User: Which surface does the nanobody cover on this target, a DUF6968 family protein from an unclassified Undibacterium?

Target: MNNFLIERRWYAVSPDGVGADLSLSIAAPIKDHIDWGCAVSLGILDSHPSRIYGIDSWHAVQMAMSFIALRVRHFSETGWLFYWDKDGNPATPDDLITSGLSKSICSD

Starting nanobody: QVQLVESGGGLVQPGGSLRLSCAASGIIFSLSNAGWYRQAPGKQRELVARSYSDGIIYYADSVKGRFTISRDNDKSTVYLQMNSLKPEDTAVYYCNIIYGDLETGFRSDSWGQGTQVTVSS

Here is the predicted structure of the unmutated complex.
């Protein structure tokens, strides 16, 4: 049983033009032997949850977020479009790994 | 279809060195977390070192400064350089790889069959 605590909700449009709500979720990290594992759901993009591991609970969440961003980028390359909402505000895979802080602080 | 081939174990004197290798096939190695575990007779398997795909590296306290983990993504291989070996390093060393499949998002754990390291005079 996965207790999803971290969520990003988008609107996704398939390459065939079919739109649907998208929920990208990460469950609470749980120690699994020596590593920490997070269940990850890609909602309508994935047929089943994945489990992503890190050195501690913090790192497991970081790895889970990077995994989601990588998977979303892969789907984007196959023709999927992502939006923050149905109003068409575009969303990109980079929005899953940055808060916008690095864009405003890091200039060169 | 994931295969792990471990090598480099053997018998060495205290203070000696060995380099373990684990070659992986059937996965996208650059996206994997790879590590080395060891198990001495009558003891539980323990993590020795782990290389995460984002570049984070872990070492057990008992091996810090003596062991170095590294990876070669072009050869899909993870290495463990073991220097200043001690009798307490005697164990079967196992390669473990956790990987993801970009097509399905599915990930799996894979373990090698182990390679013996014996440190004795």

Model: The modelled site spans a target strand from S50 to G54, loop residues including D32 to D35, H48 and I55, and a helical face from H59 to H74. Every structure and binding effect here is a prediction, not a measurement. Numbering runs sequentially along each chain, not by an antibody scheme.

User: Does the binder bind better with F106->D in CDR3?

Model: Yes, it is predicted to bind better, and this becomes the best design so far. The starting nanobody has no reliable pose, whereas the variant has one, with D106 just grazing target Y53. Aspartate may suit a solvent-exposed spot better than phenylalanine, but so faint a contact does not explain the gain.

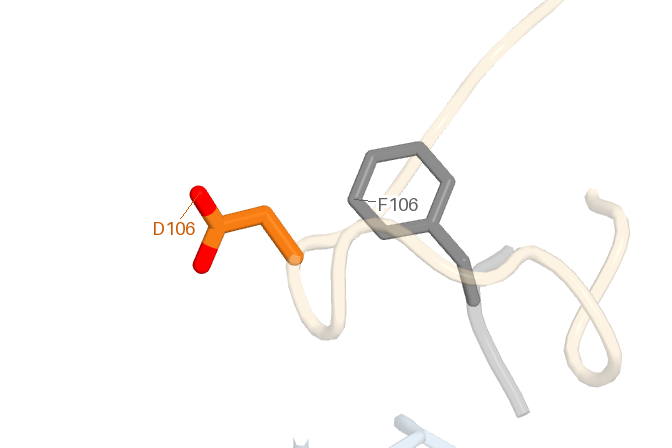
F106->D, with no target residue near enough to draw; close-ups show old side chains in gray, new ones in orange and target residues in blue. Here and below, any dashes link polar atoms that lie close in one sampled model; the description keeps to bonds found in a majority of the models.

User: How would you label S53->N in CDR2 with I98->R and R107->S in CDR3?

Model: Detrimental, by prediction, so the set is dropped. Binder R98 keeps isoleucine's packing on target Y53 and adds a salt bridge to target D35. However, R107's salt bridges to target D32 and D35 go, along with its hydrogen bonds and packing, and S107 only brushes target R51. Binder position 53 skims target M63 either way. No single substitution can be blamed.

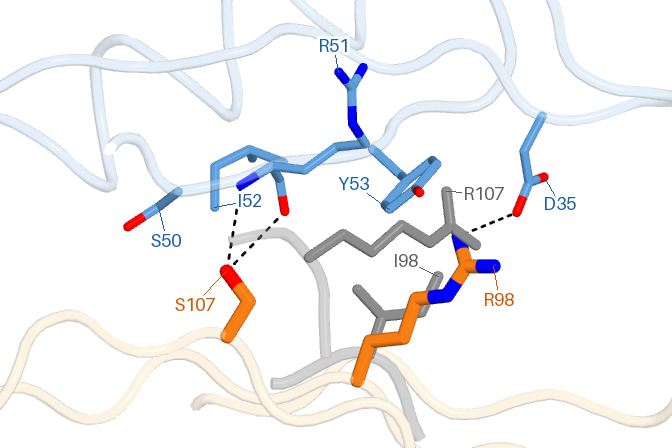
R107->S and I98->R near target D35, R51 and Y53.

User: Would Y52->M in CDR2 change the binding?

Model: Yes, predicted binding is far weaker, and tyrosine stays. Binder Y52 hydrogen-bonds to target D35 and packs against target G54, I55 and H59. Methionine has neither the flat ring nor the hydroxyl, which may be why the variant finds no dependable pose.

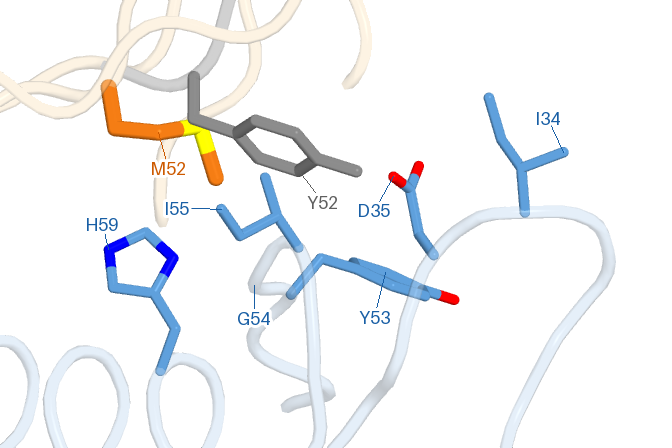
Y52->M near target D35, G54, I55 and H59.

User: How do I56->V in CDR2 with I98->M and D101->S in CDR3 affect the bound state?

Model: Its modelled stability is about the same, and the set is not kept. Binder V56 rests on target I55 and H59 as isoleucine does. Binder M98 retains the packing on target Y53 and adds target D35. Binder D101 has no lasting contact, and serine scarcely reaches target P49. The interface changes little, which fits the result.

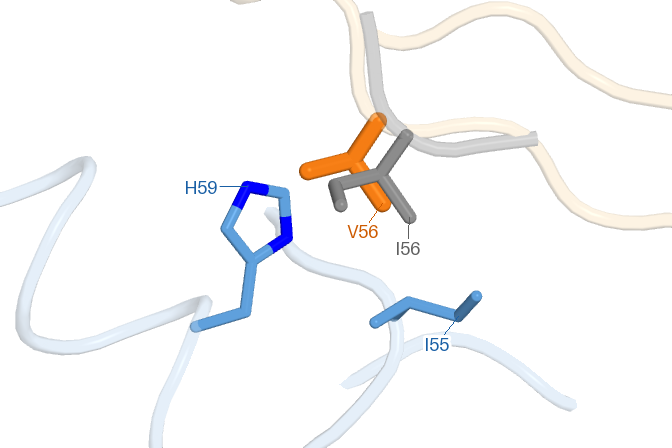
I56->V beside target I55 and H59.

User: Would R50->S and Y52->V in CDR2, with D106->F, help or hurt?

Model: They hurt badly in the prediction and are discarded. No reliable pose remains. The binder gives up R50's salt bridge and Y52's hydrogen bond, both to target D35, and also reverses the first trial's substitution. Any of these could contribute.

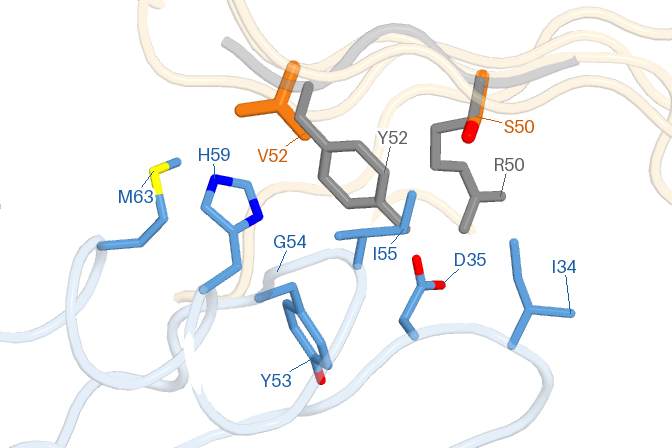
Y52->V and R50->S on the earlier pose, near target D35, I55 and H59.

User: With I98->R, G100->F and R107->S, all in CDR3, does the binder hold on any differently?

Model: Yes, it is predicted to hold on better, making this the best design so far. Binder R98 takes over R107's salt bridges to target D32 and D35 and packs on target I34 and Y53. Where glycine only grazes target R51, F100 lies against target F67 and R71. Binder S107 hydrogen-bonds to the backbone of target R51, and binder G105's backbone bonds to target S50, while binder L47 and Y58 leave target I34.

The second trial shares I98->R and R107->S, so the difference lies in adding F100, keeping binder S53, or both.

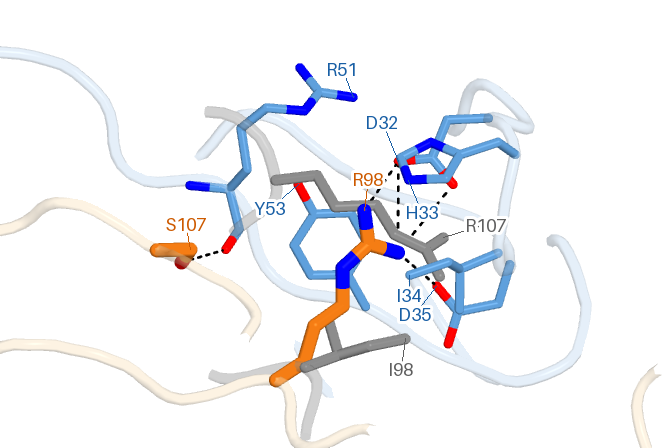
R107->S and I98->R near target D32, I34, D35, R51 and Y53.

User: Does it bind better with Y52->T, I56->T and Y58->D in CDR2?

Model: No, predicted binding is far worse, and none is kept. In the best design so far, these residues cover target G54, I55 and H59, with Y52 also hydrogen-bonding to target D35 and the I55 backbone. Smaller polar side chains probably cover that patch poorly, and the variant has no settled pose.

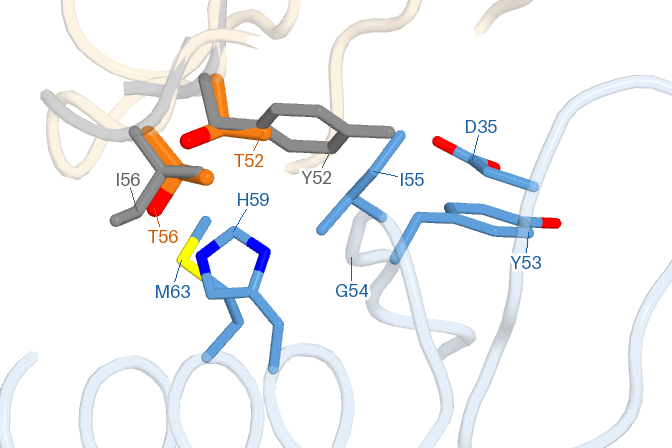
Y52->T and I56->T on the earlier pose, near target D35, I55 and H59.

User: Is Y52->I beneficial, detrimental or neutral?

Model: Strongly detrimental in the model, so tyrosine remains. Again no trustworthy pose emerges. Isoleucine is hydrophobic, but cannot reproduce tyrosine's reach or its side-chain hydrogen bonding to target D35. Together with the methionine result, this suggests that hydrophobicity alone is insufficient here.

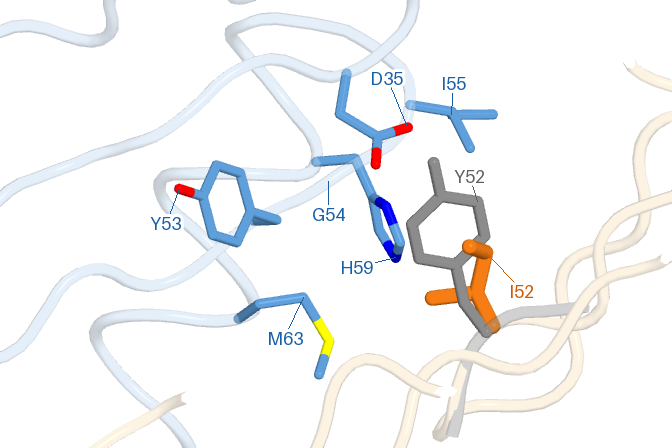
Y52->I near target D35, G54, I55 and H59.

User: Would S108->G in CDR3 leave it binding any differently?

Model: Yes, it is expected to bind more strongly, and this is now the best design so far. Neither serine nor glycine makes lasting contact with the target. Elsewhere, binder F100 and L102 gain packing on target L70, and framework Y37 hydrogen-bonds to the backbone of target I34. Glycine's backbone freedom may let the loop settle more comfortably.

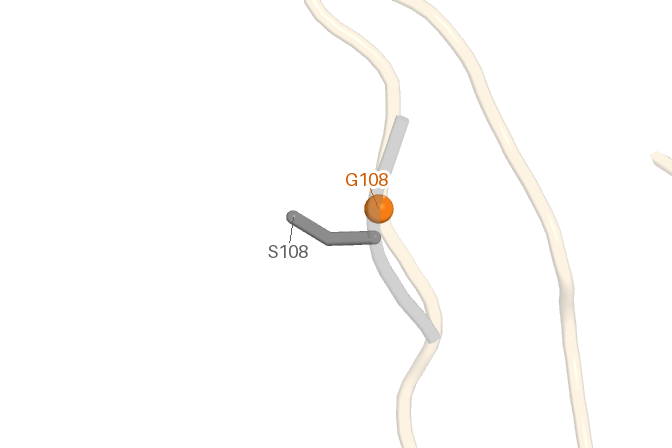
S108->G, with no target residue near enough to draw.

User: What does S53->T in CDR2 do to the bound state?

Model: It is predicted to destabilise it, so serine stays. Both side chains just skim target M63. Binder L102 gains packing on target R71, but the binder loses Y37's bond to target I34, F100's packing on target L70 and E103's backbone bond to target R71. The added methyl may nudge the pose, though the local contact does not show how.

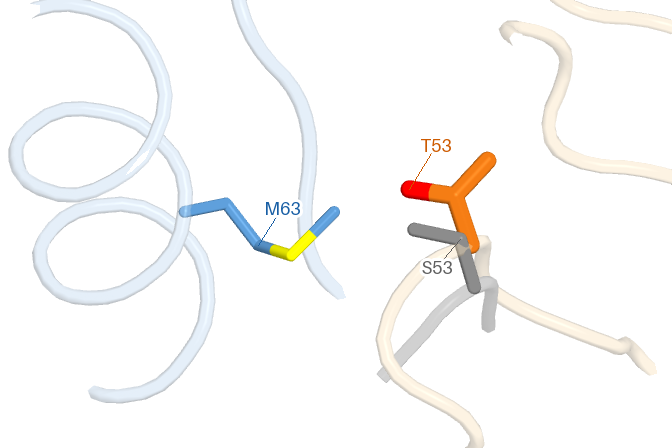
S53->T beside target M63.

User: Would F100->R in CDR3 help or hurt?

Model: It hurts predicted binding and is not adopted. Phenylalanine packs on target F67 and L70, while arginine lies against target I52 and F67 without a salt bridge. Binder L102 shifts from target L70 to F67 and R71, and binder T104 loses its backbone bond to target R71. This hydrophobic patch seems to suit a ring better than a charged chain.

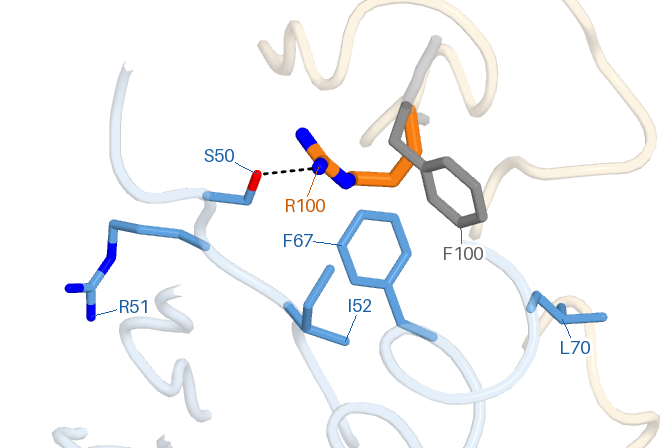
F100->R near target I52, F67 and L70.

User: If we swap in D54->N in CDR2, does the hold change?

Model: Yes, the modelled hold is much weaker, and aspartate stays. Binder D54 hydrogen-bonds to target H59 and packs on target H59 and M63, whereas asparagine keeps only the H59 packing. Despite some gains elsewhere, binder Y52 loses its contact with target H59 and its bond to the target I55 backbone. Since the side chains are similar in size, the carboxylate probably matters, perhaps as a stronger acceptor for the histidine.

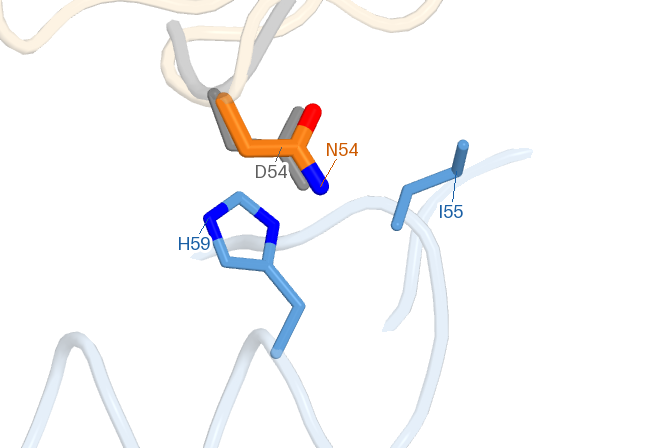
D54->N near target I55 and H59.

User: Does S53->K improve binding?

Model: No, it is predicted to be far worse and is set aside. Lysine packs on target M63, which serine hardly reaches. Yet binder F100 trades target L70 for R71, and binder E103 loses its hydrogen bonds to target R71 and H74. As with threonine, a larger side chain here appears to disturb CDR3's fit on the helix.

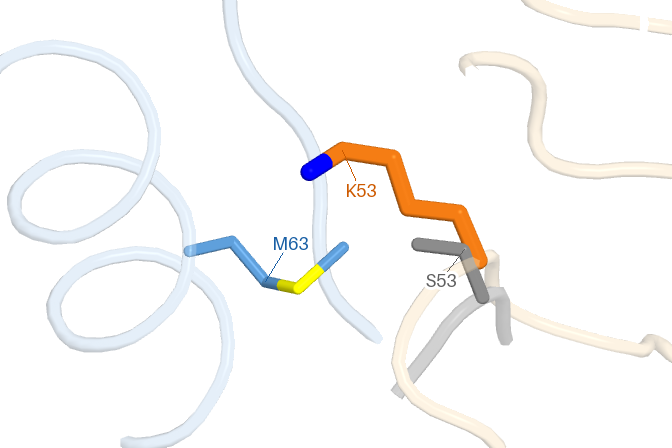
S53->K beside target M63.

User: Which label fits Y52->T on its own?

Model: Highly detrimental, as computed, so it is not carried forward. A pose survives, but threonine only packs on target H59. Tyrosine's hydrogen bonds to target D35 and the G54 and I55 backbone are gone, and binder Y58 also leaves target I55. A hydroxyl on so short a side chain apparently cannot reach the same partners.

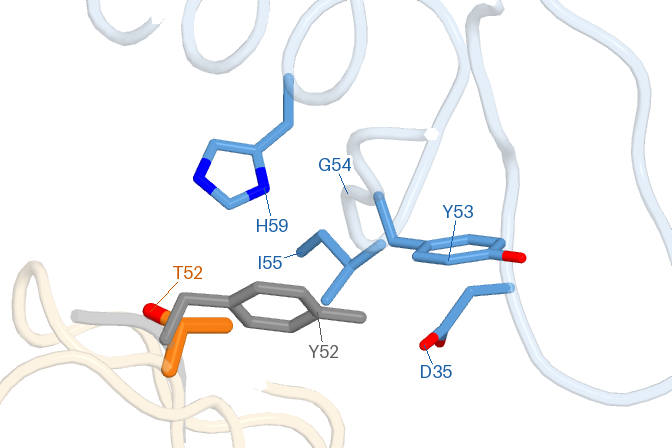
Y52->T near target D35, G54, I55 and H59.

User: Would D54->G make any difference to binding?

Model: Yes, expected binding is much weaker, and D54 is retained. Glycine makes no lasting contact, giving up the hydrogen bond to target H59 and the packing on target H59 and M63. Binder Y52 again loses its bond to the target I55 backbone. Both replacements suggest that aspartate helps seat CDR2.

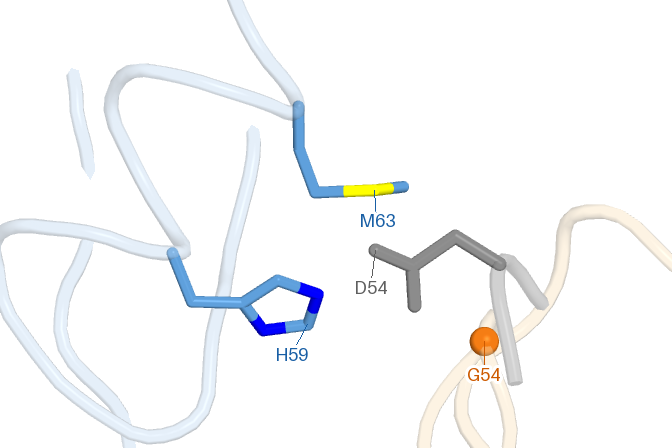
D54->G near target H59 and M63.

User: How would you characterise the bound state with L31->F in CDR1, Y52->G in CDR2 and E103->W in CDR3?

Model: It is greatly destabilised in the prediction, with no reliable pose, and the set is dropped. Binder L31 only brushes target L70 beforehand, while binder E103 hydrogen-bonds to target R71 and H74. Removing Y52's side chain could be enough, given its other replacements, but the effects cannot be separated.

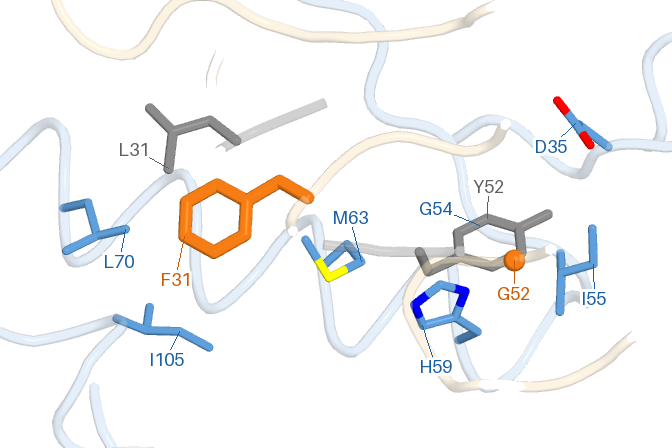
Y52->G and L31->F near target D35, I55, H59 and L70.

User: Which design comes out best overall, and what does this target want?

Model: The design from the ninth trial carries I98->R, G100->F, F106->D, R107->S and S108->G. It is predicted to bind far better than the start, with moderate confidence in its interface.

Final nanobody: QVQLVESGGGLVQPGGSLRLSCAASGIIFSLSNAGWYRQAPGKQRELVARSYSDGIIYYADSVKGRFTISRDNDKSTVYLQMNSLKPEDTAVYYCNIRYFDLETGDSGDSWGQGTQVTVSS

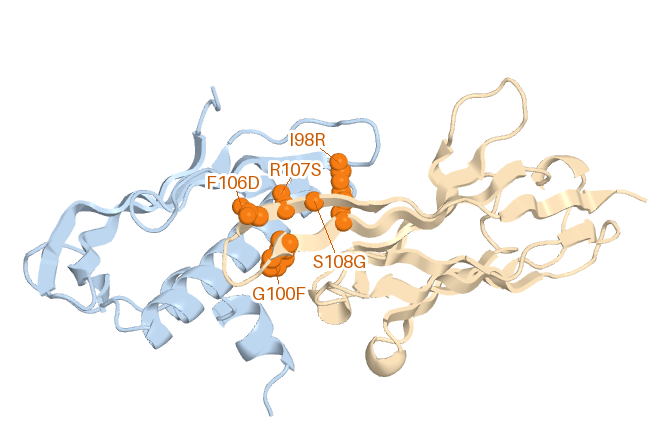
The final complex, with the target in pale blue, the binder in pale orange and side chains that differ from the start as orange spheres.

In CDR2, the predictions most clearly favor Y52, with its ring on target G54, I55 and H59 and its hydrogen bond to target D35, and D54, paired with target H59. A small serine suits the position between them. Binder I56 and Y58 add packing on target H59 and I55.

The favored design meets the target's acidic loop with arginines, R50 at target D35 and R98 at target D32 and D35, though neither is tested alone. Binder F100 and L102 cover the hydrophobic helical patch at target F67 and L70, and binder residues 102 to 107 hydrogen-bond to target R71, H74, H48, S50 and R51. Aspartate is preferred over phenylalanine at binder position 106, and glycine over serine at 108.

The predictions argue against replacing binder Y52 or D54, enlarging binder S53, or putting arginine in place of the ring at binder position 100.